# Mutations in a minibinder against a Treponema CheX-like protein

The target is a chemotaxis phosphatase CheX-like domain-containing protein from an unclassified Treponema, possibly a single domain of it: METYVRSTFISAAKLVLDEIGFRGLSVDEIPAADASIEIVAAVGIVGDLKGHFVMIFGKGVPERFVDALSIHLGMDGDDGDAIRYRKAAIGEIANQISGRAAALLGERKTDCMITPPTVIAGTGVETSLPESDDRNAFSVHGDFGELGCIIALKSAKTA

The starting binder has 88 residues: SDNQLLAKVKLDGKPFEFLFFLEREDIEKHIGETKTFEAGGYRITASLDENNVLTVDLSSVSGPKPTTLLERFALIRRIVSQFLALSR

The site centres on the target strand T118–A121, flanked by a helix bearing R84, K87 and A88 and by the stretch from G122 to L129. The binder's second strand, including F16–F21, pairs with that target strand, and its second helix lies alongside. All structures and changes in binding described here come from computation, not experiment. Each mutant is made from, and compared with, the best design so far, called the reference.

## L19->Y

Binder L19 packs against target K87 and A88 and pairs its backbone with V119. For the L19->Y mutant, the interface is predicted to bind worse. No reliable pose emerges, perhaps because the aromatic ring is too large for the space beside the target helix.

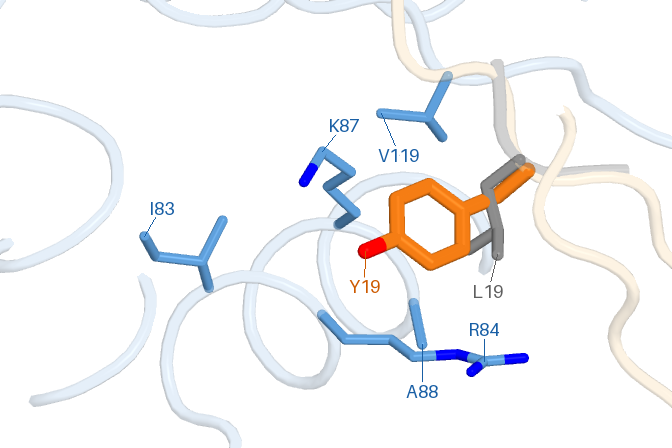
L19->Y, overlaid on the reference pose near target K87, A88 and V119, with the old side chain gray, the new one orange and target residues blue. Each close-up shows one of several predicted models, with close polar atoms joined by dashes; the text goes by what most predictions agree on, which may be fewer bonds.

## L19->A

The same leucine is cut back to a methyl group. For predicted binding, L19->A is harmful, and the binder's placement becomes uncertain. Alanine probably cannot reach K87 and A88; together with tyrosine, it suggests a need for a medium-sized hydrophobic side chain.

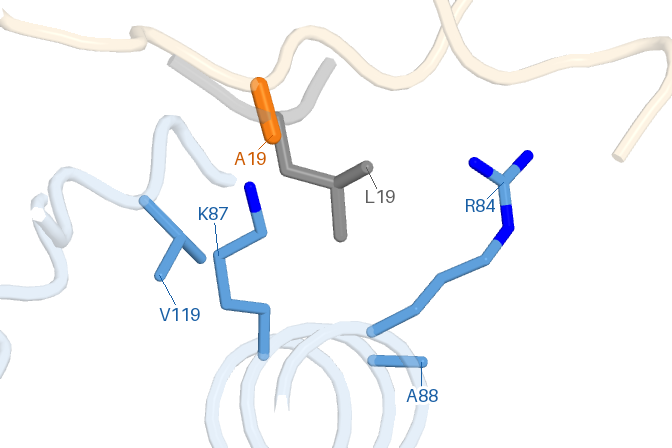
L19->A near target R84, K87, A88 and V119.

## T67->A

Binder T67, in a loop, hydrogen-bonds through its backbone to target S128. T67->A is expected to leave the binder about as potent as the reference. Alanine only grazes S128, so the original bond seems to contribute little.

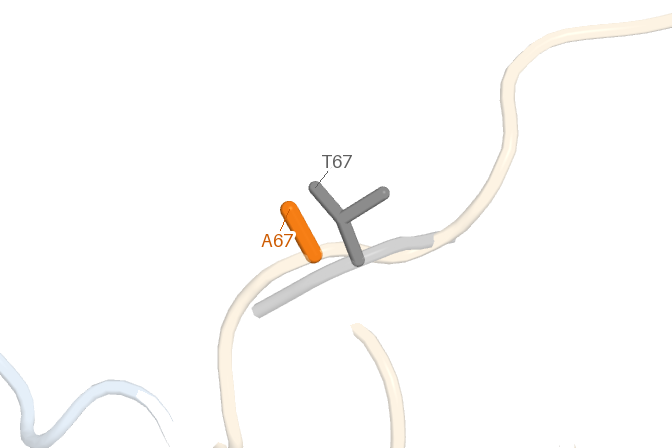
T67->A, with no target residue close enough to draw.

## E17->Q

Binder E17 forms a salt bridge with target K87 and a backbone hydrogen bond with A121. The E17->Q mutant is predicted to bind worse. It has no dependable pose. Glutamine keeps the shape of glutamate but lacks its charge, which points to the salt bridge as the important feature.

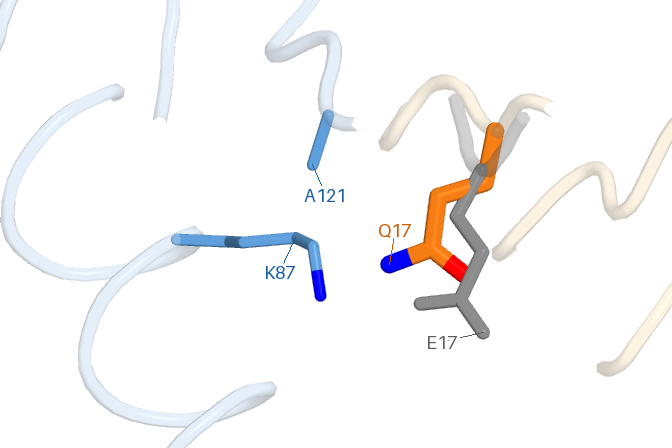
E17->Q, overlaid on the reference pose near target K87 and A121.

## L69->S

Binder L69, in the second helix, packs against target I120, S128 and L129 and makes a backbone hydrogen bond with S128. L69->S is harmful to modelled binding. The complex is no longer well defined, plausibly because a small polar residue leaves this largely hydrophobic patch uncovered.

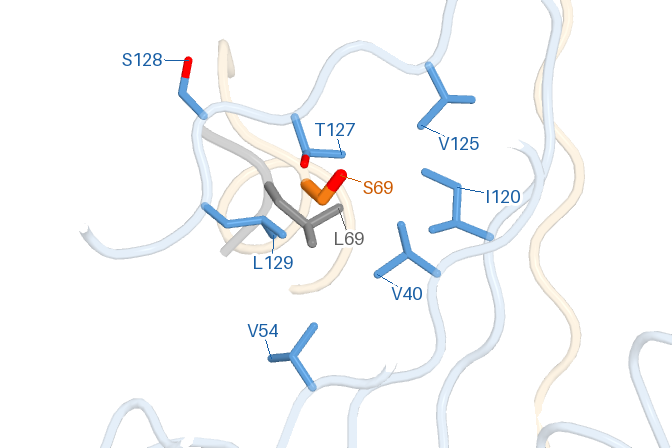
L69->S near target I120, V125, S128 and L129.

## F16->H

Binder F16 rests on target G122 and V125. The calculations suggest that F16->H makes the binder less potent. They find no convincing pose. Histidine is also a flat ring, but is smaller and more polar, and probably covers glycine and valine less well.

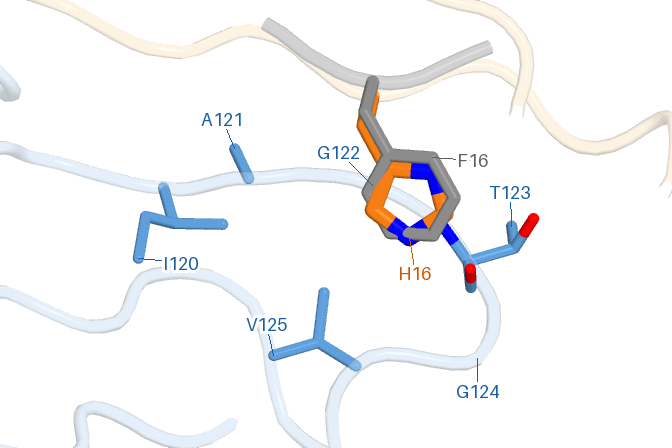
F16->H near target G122, T123 and V125.

## Q4->I

Binder Q4, in the first strand, only brushes target R84 and A88. The Q4->I mutant is predicted to bind much like the reference. The backbone of I4 hydrogen-bonds to R84, and binder K14 now meets target T123. These additions seem to count for little, and isoleucine's side chain offers arginine no polar partner.

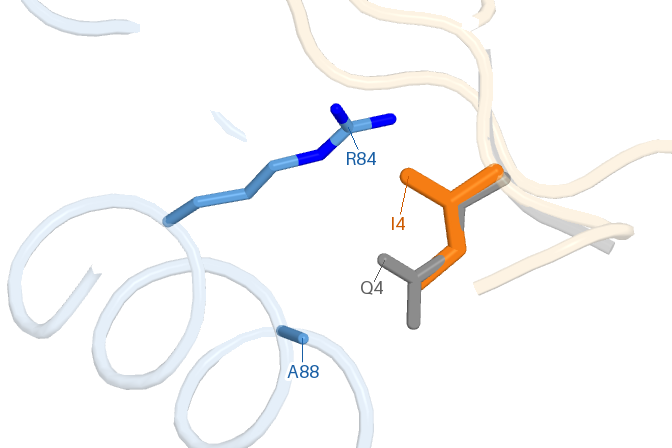
Q4->I near target R84 and A88.

## E17->V

Valine replaces the glutamate that pairs with target K87. For computed binding, E17->V is harmful, leaving the binder without a trustworthy pose. Valine generally suits strands, but that preference apparently cannot make up for the missing charge.

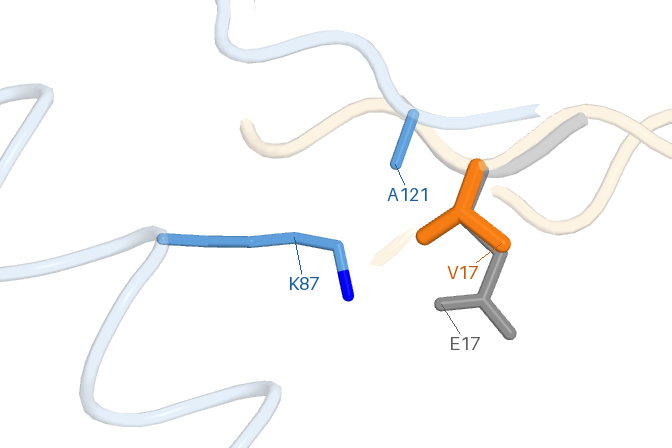
E17->V, overlaid on the reference pose near target K87 and A121.

## R77->T

Binder R77 reaches from the second helix to hydrogen-bond with target T118. R77->T is expected to render the binder less potent. Its placement becomes unreliable. Threonine is probably too short to keep the bond, and its branched side chain is also less suited to a helix.

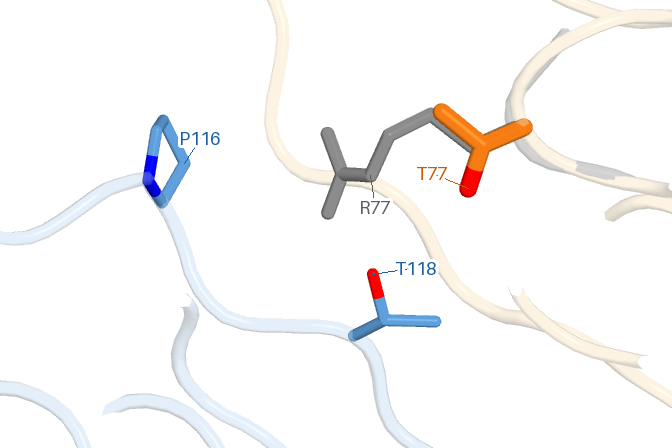
R77->T near target P116 and T118.

## T67->Q

The loop threonine whose backbone bonds to target S128 is exchanged for a longer polar residue. For the T67->Q mutant, the modelled interface binds essentially no differently. Like alanine, glutamine scarcely meets S128, consistent with a peripheral position.

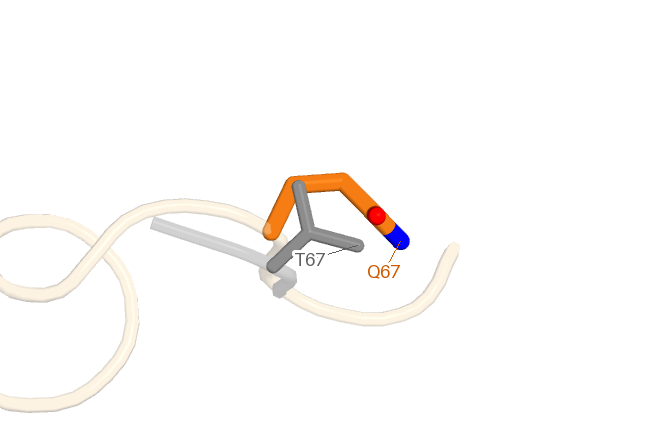
T67->Q, with no target residue within drawing range.

## E17->Y

An aromatic ring takes the place of the carboxylate facing target K87. E17->Y is harmful to predicted binding, and no clear pose results. Glutamine, valine and tyrosine differ widely in shape but are all neutral, so loss of charge is the simplest shared explanation.

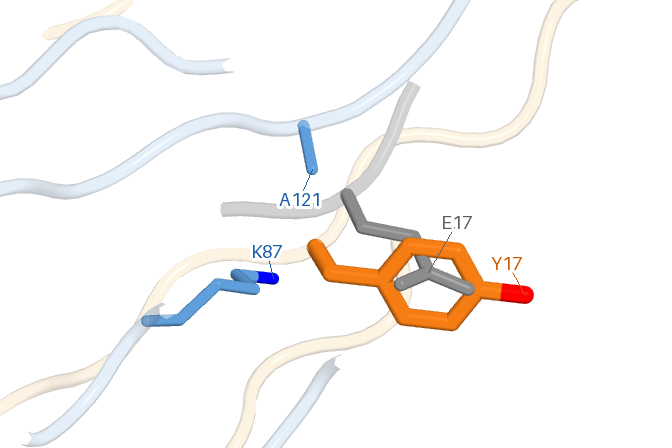
E17->Y near target K87 and A121.

## Q4->D

The binder glutamine at the fringe of target R84 and A88 becomes a short acidic residue. Q4->D is predicted to make the binder far more potent, and this mutant becomes the reference. D4 forms both a salt bridge and a backbone hydrogen bond with R84. The backbone of binder N52 also bonds to R84, while binder F18 loses its packing against target T118. Since isoleucine also made the backbone bond at position 4, the gain probably owes more to the polar side chain engaging the arginine.

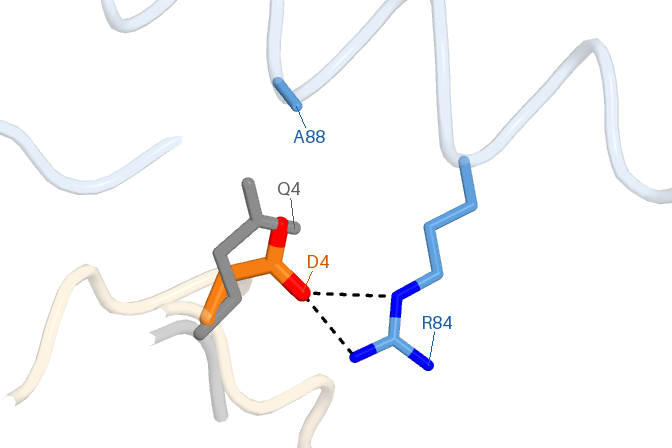
Q4->D near target R84 and A88.

## L69->H

In the new reference, binder L69 packs against target I120 and S128 and keeps its backbone bond with S128. The L69->H mutant is computed to bind far worse. It cannot be placed with confidence. As with serine, a polar side chain seems a poor match for the surface around I120.

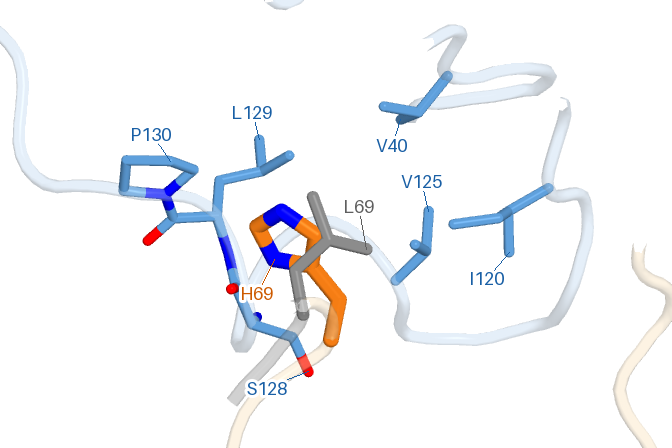
L69->H, overlaid on the reference pose near target V40, I120, V125 and S128.

## D4->T

Binder D4 holds target R84 by a salt bridge and a backbone hydrogen bond. For predicted binding, D4->T is beneficial, and it is carried forward into the reference. T4 keeps the backbone bond and replaces the salt bridge with a side-chain hydrogen bond. Charge thus appears unnecessary here, provided a short polar group reaches R84. The contacts alone do not explain threonine's advantage, though its preference for strands may help.

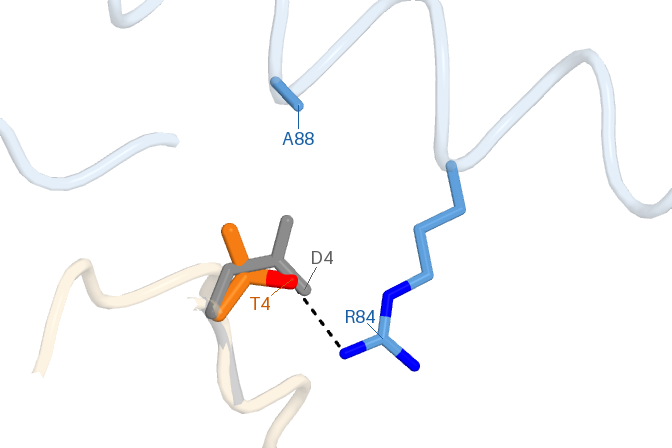
D4->T near target R84 and A88.

## F73->A

Binder F73, in the second helix, now packs against target A42, T118 and I120. F73->A is expected to render the binder far more potent, and the mutant becomes the reference. Alanine makes only glancing contact with T118 and I120, but its neighbours gain: binder L69 packs against target V125, L70 against P130, and R77 hydrogen-bonds to the backbone of P116. The bulky ring may have kept the helix from settling against the target.

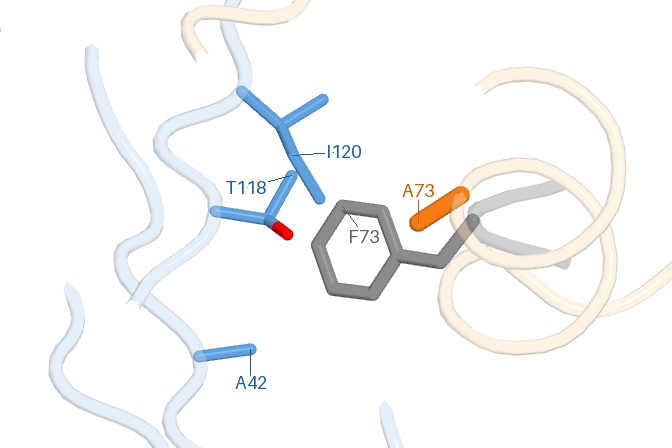
F73->A near target A42, T118 and I120.

## R77->S

Binder R77 now hydrogen-bonds to target T118 and to the backbones of P116 and P117. The R77->S mutant is nevertheless predicted to bind about as well as the reference, which keeps its arginine. Serine makes no lasting target contact. The contacts do not explain why this loss is tolerated when R77->T was not; the interface may depend less on R77 with T4 and A73 present, or serine may suit the position better than threonine.

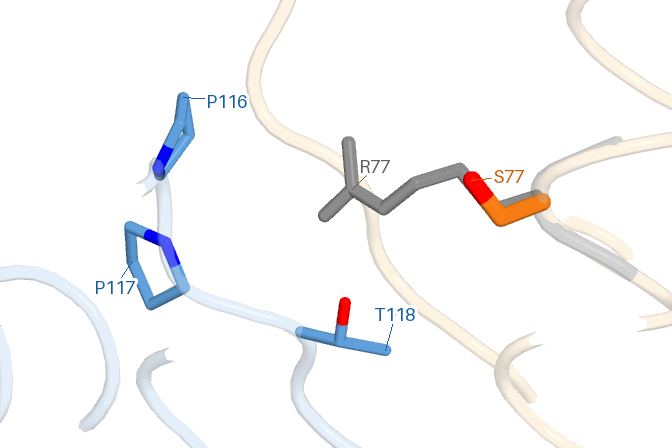
R77->S near target P116, P117 and T118.

## V61->T

Binder V61 lies in a loop and has no persistent contact with the target. For modelled binding, V61->T is inconsequential, and it is not retained. Threonine also stays clear of the target, so this swap between similar shapes probably leaves the interface undisturbed.

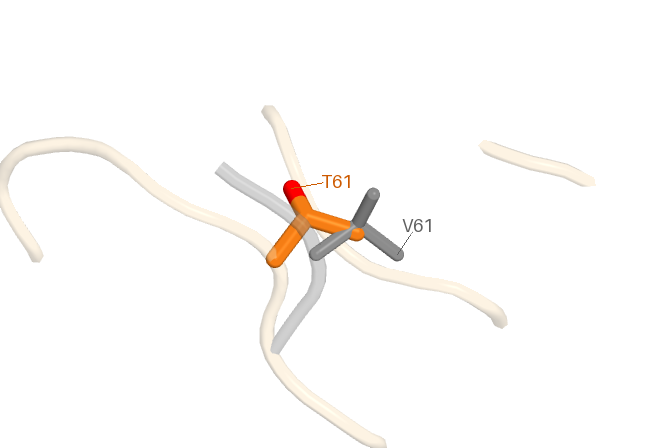
V61->T, with no target residue near enough to show.

## L69->P

Binder L69 now packs against target V40, I120, V125 and S128, with its backbone bonded to S128. L69->P is predicted to make the binder far less potent. No credible pose remains. Like serine and histidine, proline probably fails to reproduce leucine's packing, and it also lacks the backbone NH needed to donate a hydrogen bond.

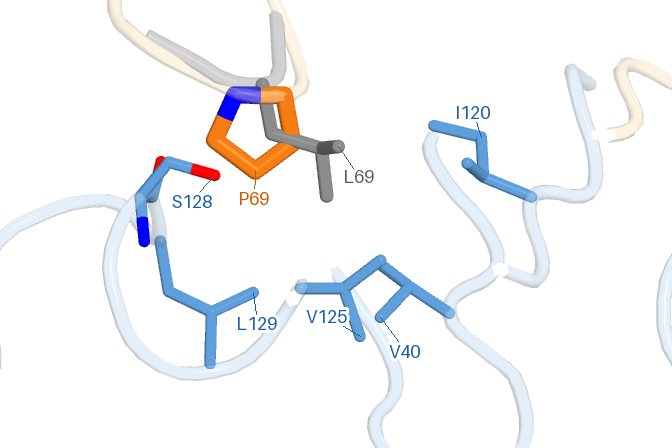
L69->P, overlaid on the reference pose near target V40, I120, V125 and S128.

## The final design and the target's preferences

The best design overall carries Q4->T, reached through aspartate, and F73->A. It has a confidently modelled interface and is predicted to bind far better than the starting binder.

Final sequence: SDNTLLAKVKLDGKPFEFLFFLEREDIEKHIGETKTFEAGGYRITASLDENNVLTVDLSSVSGPKPTTLLERAALIRRIVSQFLALSR

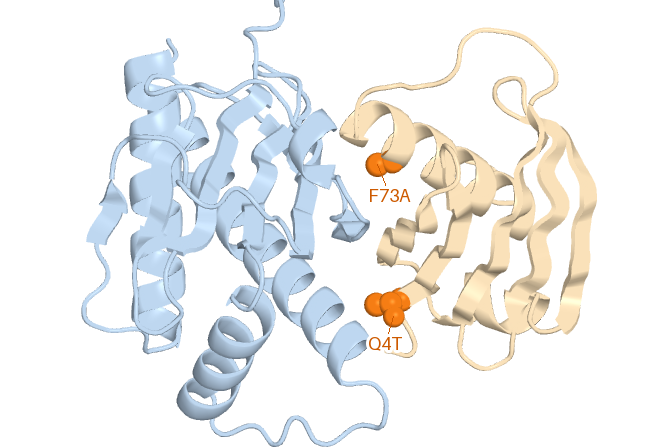
The final complex, with the target pale blue, the binder pale orange and the side chains that differ from the start as orange spheres.

The predictions favor a binder strand paired with target V119 and A121 and supported by well-matched side chains: a nonpolar ring at 16 over G122 and V125, a negative charge at 17 facing K87, and a leucine-sized hydrophobic residue at 19 against the target helix. Binder F18, F20 and F21 add packing but were not varied. Target R84 is best met by a short polar residue at binder position 4, with threonine preferred to aspartate.

On the binder's second helix, the predictions favor leucine at 69 against target V40, I120 and V125, and alanine rather than phenylalanine at 73. Arginine at 77 supplies hydrogen bonds, although serine serves about as well in the final background, and loop positions 61 and 67 tolerate the mutations tried. The changes to avoid are a more polar ring at 16, a neutral residue at 17, a much larger or smaller one at 19, a polar residue or proline at 69 and, at least in the starting background, threonine at 77.